Mutations in a minibinder against DinB

The binder covers a patch of helices and a long connecting loop on the damage-inducible protein DinB from a Chloroflexota bacterium, a surface that mixes charged and nonpolar side chains. All structures and binding changes described here come from computation, and none has been checked by experiment.

Target sequence, possibly one domain of the protein: MDKAALQDLFAYTGWAWDQIRARIPDETTLRTAAPGSGWPALRNCLAHIVLAYDRWVPAIVDLKSRPMPGLAPDDFQTWLQVDAHRRRTRDPLQSHLEAWSDDELRKPHEVDVDGEQIQYSRGELVTHLLLHERGHHGDVTTLFWQLGFDPETVLEYRFHLGRQPRG

Starting binder, 65 residues: PDPVDALEFFFEVNEANDIPDFDRPRFRAKLQAALDQARAEAENGDDSPENRDLRERLQRLLDRV

Predicted structure:
């Protein structure tokens, strides 16, 4: 995936996150049990998305990932907690993604993932992280449905495309 | 990246915003467990400069909580 495609996918996940925020009327909604998706509540799914950034952004930027001590989905209670942690990792990643060339994104590296050396490019790892987040949008839609919200959550990539200039 | 940075940031966000649902005792217990694990590793011959820095950072954060 080239730099322009990765930047667009990064922008899409930012847009989709804003759509999720807009559908959450209060903090109680985040904590309300909705067990049919495999997550205890919205907060747990959203925290899992964010904790994946904590794991993978160091691997992408520093070529080394270590398990984060102590934080788990159940630690996150409020939107502010979840969103602040997302920004902590996404803002530096965005800056690096803007600075890297296509060649740097394609370059293979020996990446230390929890002590295992695996060959990845930065582009492959960014792709993995953003697709992981996109995969969990299905869980978010299921959680909204179970909470009695409109199941027609407009998180599909095509709605992002409908709002972008085409040039 | 420092494995304590995410924990420290989490605490700072909770403190800066007076989050009423922050479970301080649970968070303190998580920090103590991480510190105990790092101490056990050091006693078993894995006392690296990284482990010492981790223990120092965890203790400083624990003292703030």
């Amino acid at each position: 995936m080239d730099k322009a495609a990765l930047q667009d996918l990064f922008a899409y996940t930012g847009w989709a996150w804003d759509q999720i925020r807009a559908r959450i009327p209060d903090e109680t909604t985040l904590r309300t049990a909705a067990p049919g998706s495999g997550w205890p509540a919205l907060r747990n799914c959203l925290a899992h998305i964010v904790l994946a950034y904590d794991r993978w952004v160091p691997a992408i930027v520093d070529l080394k990932s270590r398990p984060m001590p102590g934080l788990a989905p159940d630690d996150f209670q409020t939107w502010l907690q979840v969103d602040a942690h997302r920004r902590r990792t996404r803002d530096p990643l965005q800056s690096h993604l803007e600075a890297w060339s296509d060649d740097e994104l394609r370059k293979p590296h020996e990446v230390d993932v929890d002590g295992e050396q695996i060959q990845y490019s930065r582009g492959e790892l960014v792709t993995h992280l953003l697709l992981h987040e996109r995969g969990h949008h299905g869980d978010v839609t299921t959680l909204f449905w179970q909470l009695g919200f409109d199941p027609e959550t407009v998180l599909e990539y095509r709605f992002h495309l409908g709002r972008q200039p085409r040039g | 990246p420092d494995p304590v940075d995410a924990l420290e940031f989490f605490f700072e966000v909770n403190e800066a915003n007076d989050i009423p649902d922050f479970d301080r005792p649970r968070f303190r217990a998580k920090l103590q467990a991480a510190l105990d694990q790092a101490r056990a590793e050091a006693e078993n011959g894995d006392d690296s400069p990284e482990n010492r820095d981790l223990r120092e950072r965890l203790q400083r954060l624990l003292d703030r909580v």

Design 1. The binder mutation is D to W at position 5, in helix 1, where the aspartate grazes target R88. The prediction is that this weakens binding relative to the starting design. W5 lies against target D54, R88 and T89, but binder L7 leaves target G70, so the bulky ring may disturb the fit nearby.

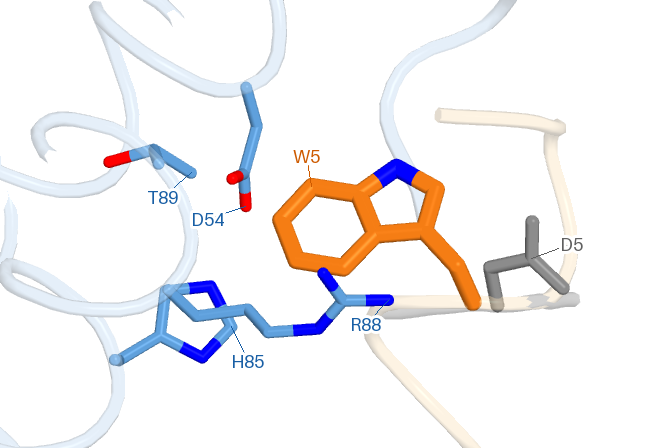
D to W at position 5 near target D54, H85, R88 and T89, with the old side chain gray, the new one orange and target residues blue. Only one of the repeated predictions is pictured each time, with dashes for its possible hydrogen bonds; the discussion ignores those that don't recur across predictions.

Design 2. The mutation is F to H at position 9, in helix 1, where the ring rests on target A84, H85 and R88. Predicted affinity declines sharply. No reliable binding pose emerges, which suggests that a polar ring suits this spot poorly.

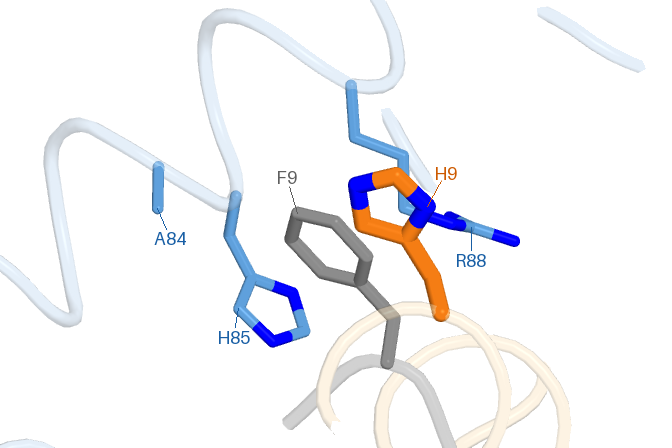
F to H at position 9, overlaid on the earlier pose, with target A84, H85 and R88.

Design 3. F to V at position 9 replaces the same ring on target A84, H85 and R88. The variant's modelled affinity drops steeply. Its placement is again uncertain. Valine is nonpolar but probably too short to cover the patch.

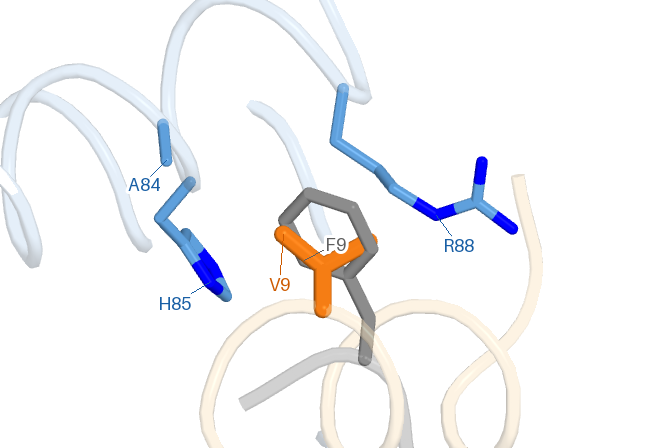
F to V at position 9, with target A84, H85 and R88.

Design 4. D to Y at position 21 changes a loop residue that forms a salt bridge with target R31 and touches Q77. Binding is expected to stay about the same, so the starting design remains the running best. Y21 touches both residues and hydrogen-bonds to R31, perhaps offsetting the lost charge pair.

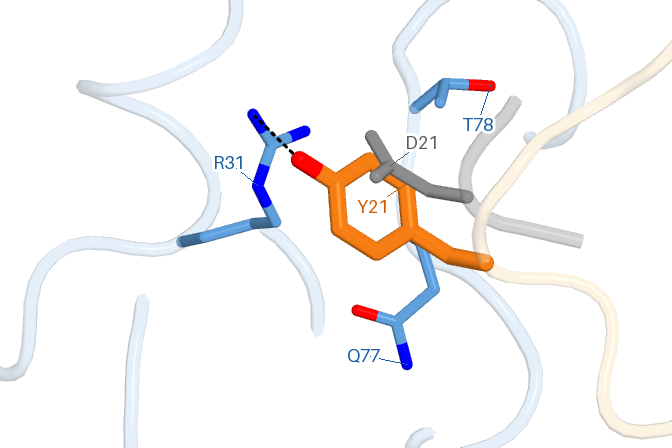
D to Y at position 21, with target R31, Q77 and T78.

Design 5. D to E at position 21 lengthens the acid that meets target R31 and Q77. Predicted affinity improves, and this becomes the running best. E21 keeps both contacts and adds target T78, so the extra reach is the likely benefit.

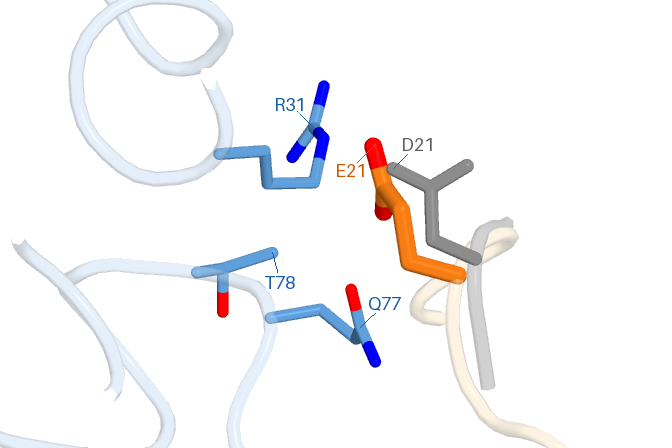
D to E at position 21, with target R31, Q77 and T78.

Design 6. The mutation is A to S at position 6, in helix 1, where alanine sits loosely among target D54, M68, L71, H85 and R88. Computed affinity increases, and S6 joins E21 in the running best. The hydroxyl hydrogen-bonds to target D54, R66 and R88, which plausibly explains the gain. Binder P1 and the D2 backbone also reach target R66, while binder P3 and L7 leave target P69.

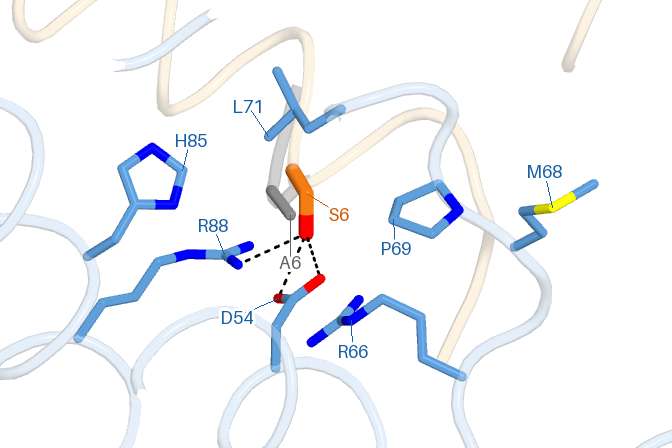
A to S at position 6, with target residues including D54, R66 and R88.

Design 7. P to N at position 1 alters the binder's tip, which lies against target P58, K64 and R66. This is predicted to weaken binding greatly. There is no dependable pose to inspect, though proline's rigid ring may have steadied the chain end.

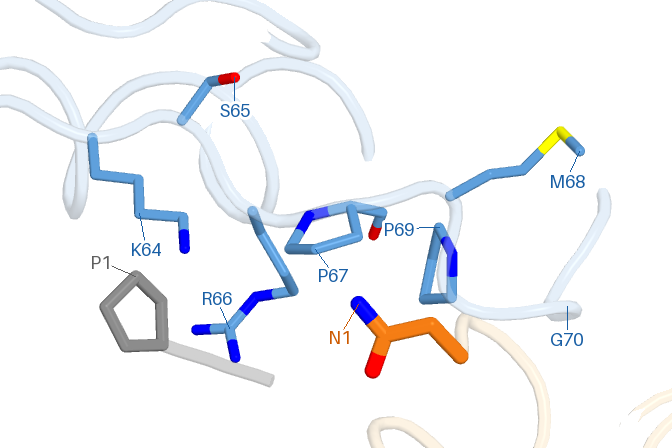
P to N at position 1, overlaid on the earlier pose, with target K64 through G70.

Design 8. K to Q at position 30, in helix 2, replaces a lysine that forms a salt bridge with target D75 and hydrogen-bonds to the G70 backbone. Modelled affinity declines steeply. Q30 only brushes target P69 and G70, and binder S6 loses its bond to target R88. The shorter, neutral side chain apparently cannot do either of lysine's jobs.

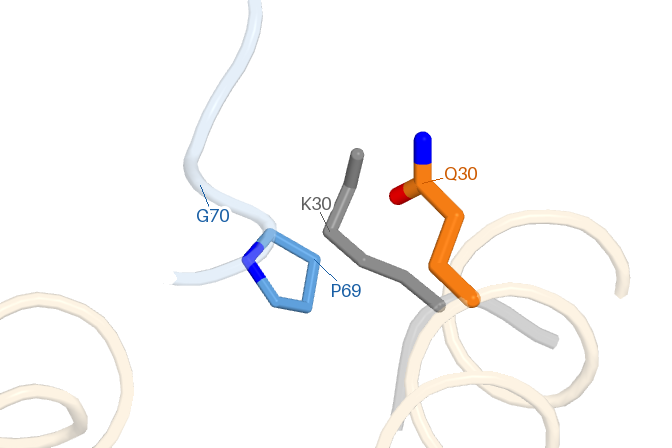
K to Q at position 30, with the old binder overlaid on the new pose near target P69 and G70.

Design 9. R to N at position 26 replaces the other helix 2 residue paired with target D75. The variant's predicted affinity is much lower. It has no trustworthy pose, consistent with a need for positive charge facing this aspartate.

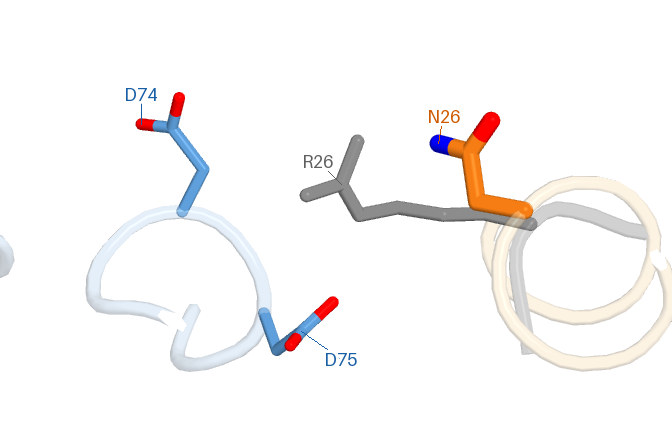
R to N at position 26, overlaid on the earlier pose, with target D74 and D75.

Design 10. The mutation is F to N at position 10, in helix 1, where the ring nestles among target L71, D75, F76, Q81 and H85. The expectation is far weaker binding. The binder cannot be placed reliably, probably because a small amide leaves a partly nonpolar pocket unfilled.

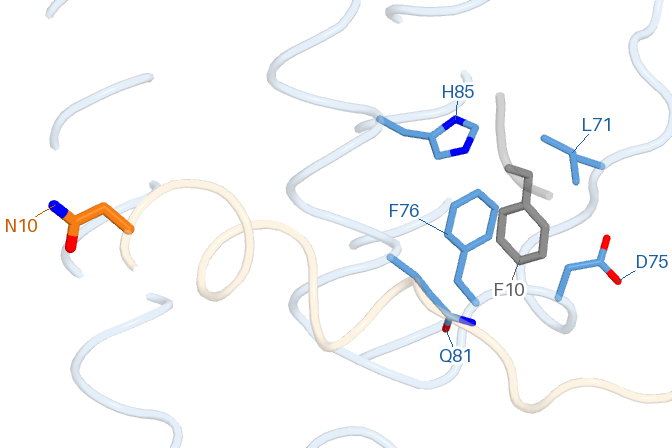
F to N at position 10, overlaid on the earlier pose, with target L71, D75, F76, Q81 and H85.

Design 11. E to D at position 21 restores the original loop residue, where glutamate now touches target Q77 and T78 without a salt bridge. Computed affinity declines, so E21 stays. D21 pairs with target R31 but gives up Q77 and T78, suggesting that this packing is worth more than the charge pair.

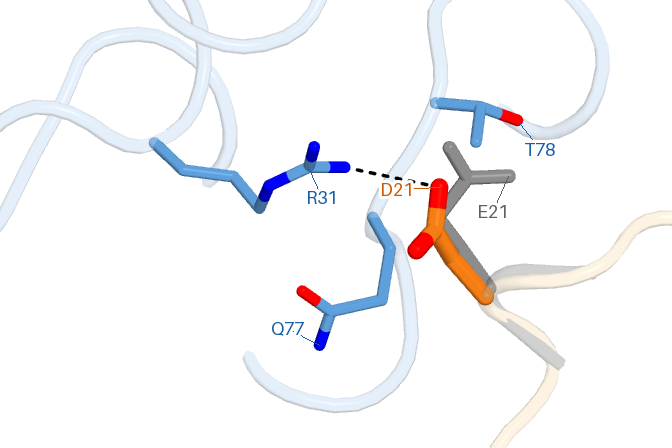
E to D at position 21, with target R31, Q77 and T78.

Design 12. Q to F at position 37 changes a helix 2 residue with no lasting target contact. Predicted affinity increases, and F37 is carried forward in the running best. The ring covers target P67, M68 and P69. Binder P3 and A34 also settle on target M68, while binder P1 loses its packing. Burying this nonpolar stretch of loop probably supplies the gain.

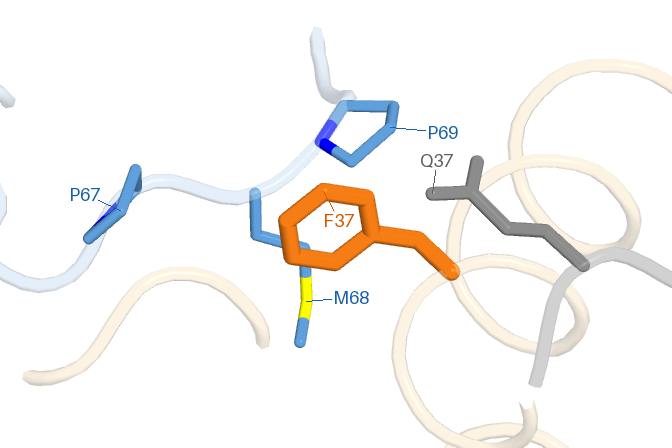
Q to F at position 37, with target P67, M68 and P69.

Design 13. N to H at position 14, in helix 1, replaces a hydrogen-bond partner of target Q81. This is predicted to leave binding about unchanged, and N14 stays. H14 makes no stable target contact and binder I19 leaves target L80, so the hydrogen bond seems to contribute little.

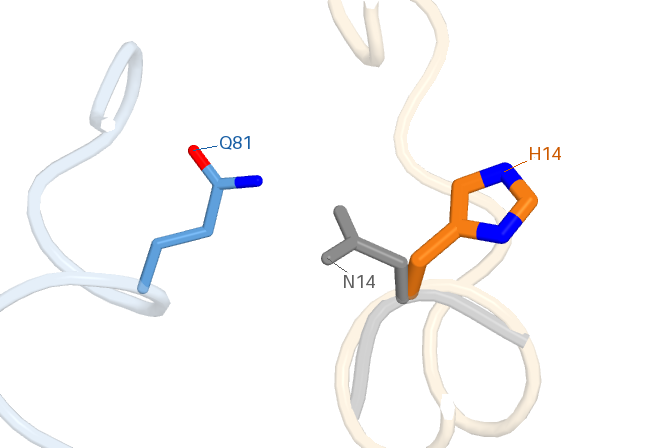
N to H at position 14, with target Q81.

Design 14. F to Y at position 22 adds a hydroxyl to a loop residue that only skims target Q81. Modelled affinity falls sharply. Y22 has no persistent target contact, binder N17 and I19 come off target L80, and binder V13 moves from target A84 to L80 and Q81. F22 may shape the binder from within, an arrangement the hydroxyl could upset.

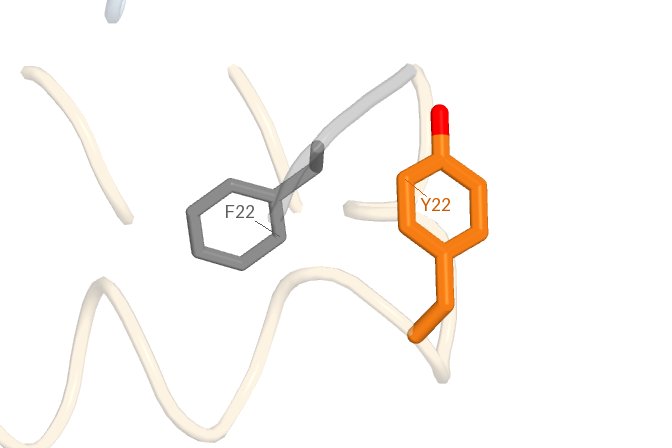
F to Y at position 22, with the old binder overlaid on the new pose and no target residue close enough to draw.

Design 15. F to Y at position 10 adds a hydroxyl to the ring lying against target L71, D75, F76 and Q81. The variant's computed affinity decreases greatly. The binder shifts on the target, leaving Y10 without a steady partner. Together with the asparagine result, this suggests that the pocket tolerates polar groups poorly.

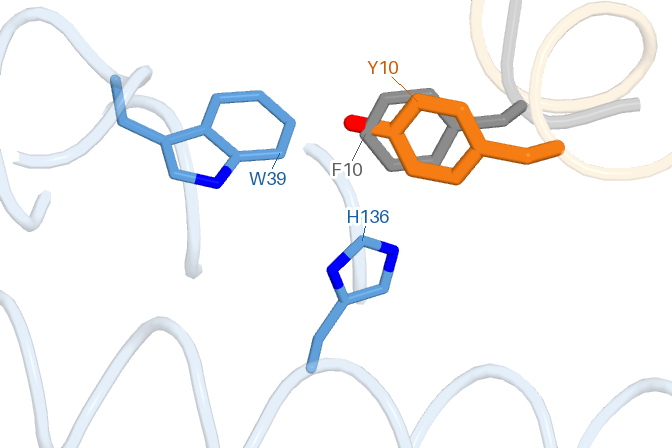
F to Y at position 10, with the old binder overlaid on the new pose near target W39 and H136.

Design 16. R to K at position 26 swaps the basic residue paired with target D75. Binding is expected to remain much the same, and R26 stays. K26 keeps the salt bridge, so charge appears to matter more than shape here. New salt bridges from binder E50 to target K64 and R66 bring no evident net gain.

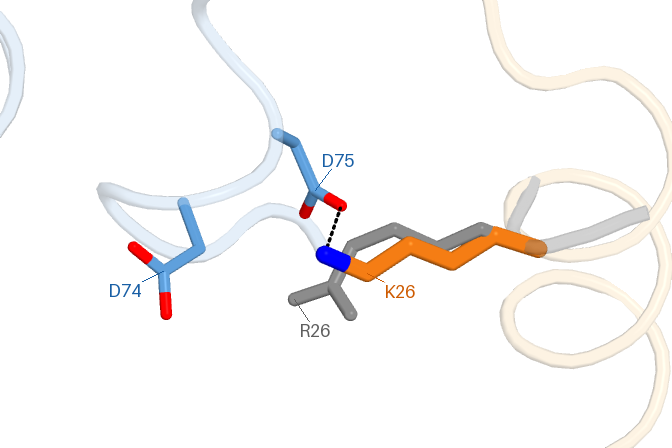
R to K at position 26, with target D74 and D75.

Design 17. E to R at position 41, in helix 2, reverses a charge paired with target R66. Predicted affinity holds roughly steady, and E41 stays. R41 merely grazes target R66 and P67, and binder P3, A34 and F37 each lose some packing on that loop. The contacts do not explain why this costs so little.

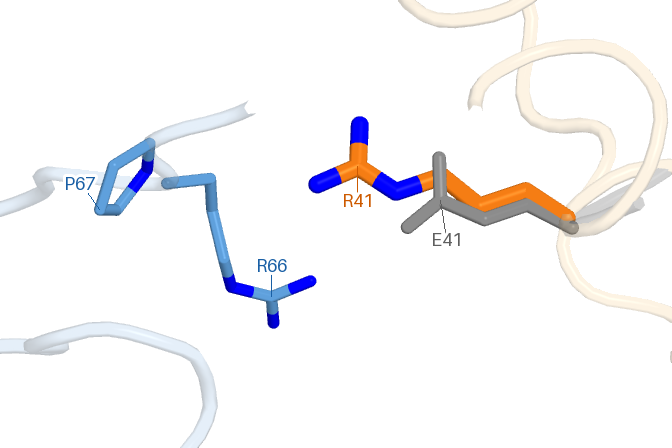
E to R at position 41, with target R66 and P67.

Design 18. N to D at position 14 puts an acid in place of the amide bonded to target Q81. Modelled affinity is roughly maintained, and the running best is unchanged. D14 has no lasting target contact, again implying that the bond is dispensable.

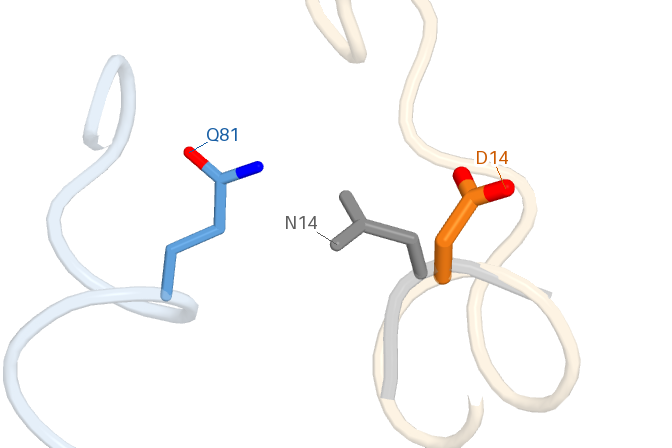
N to D at position 14, with target Q81.

Design 19. F to H at position 22 replaces the loop ring in light contact with target Q81. The prediction is much weaker binding. H22 finds no steady target partner, and binder N17 and I19 leave target L80, as they do with tyrosine. Binder D5 gains a salt bridge to target R88, but the polar ring probably unsettles the binder's loop.

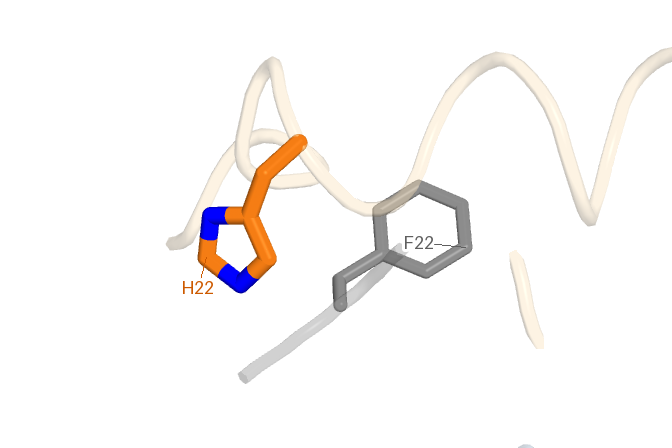
F to H at position 22, with the old binder overlaid on the new pose and no target residue close enough to draw.

The overall best is design 12, which combines A to S at position 6, D to E at position 21 and Q to F at position 37. It is predicted to bind far better than the starting design, and its interface is modelled with confidence.

Final binder: PDPVDSLEFFFEVNEANDIPEFDRPRFRAKLQAALDFARAEAENGDDSPENRDLRERLQRLLDRV

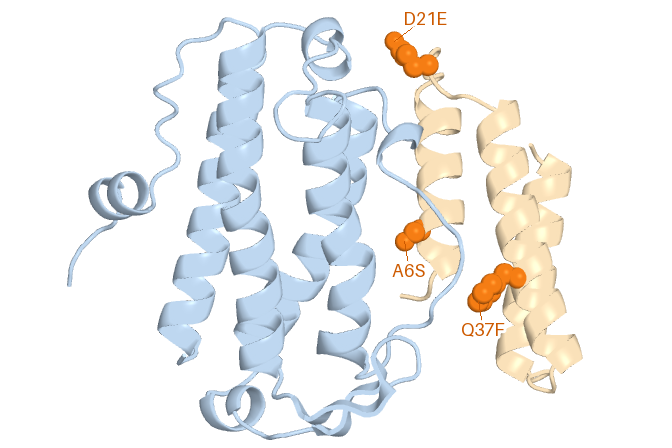
The whole final complex, with the target pale blue, the binder pale orange and side chains that differ from the start as orange spheres.

The predictions favor a binder with phenylalanine at positions 9 and 10, the first against target A84, H85 and R88 and the second beside target L71 and F76. Target D75 calls for positive partners: arginine or lysine at binder position 26, and lysine at 30. Around this core, they favor a small hydroxyl at position 6 for target D54, glutamate at 21 to reach target Q77 and T78, and a nonpolar ring at 37 over target P67 to P69.

Binder positions 14 and 41 tolerate the substitutions tried. Binder F22 is worth keeping despite its slight target contact, and P1 is preferred to asparagine, at least before F37 is added. The predictions argue against polar replacements at 9, 10 and 22, a short side chain at 9, neutral amides at 26 and 30, and tryptophan at 5.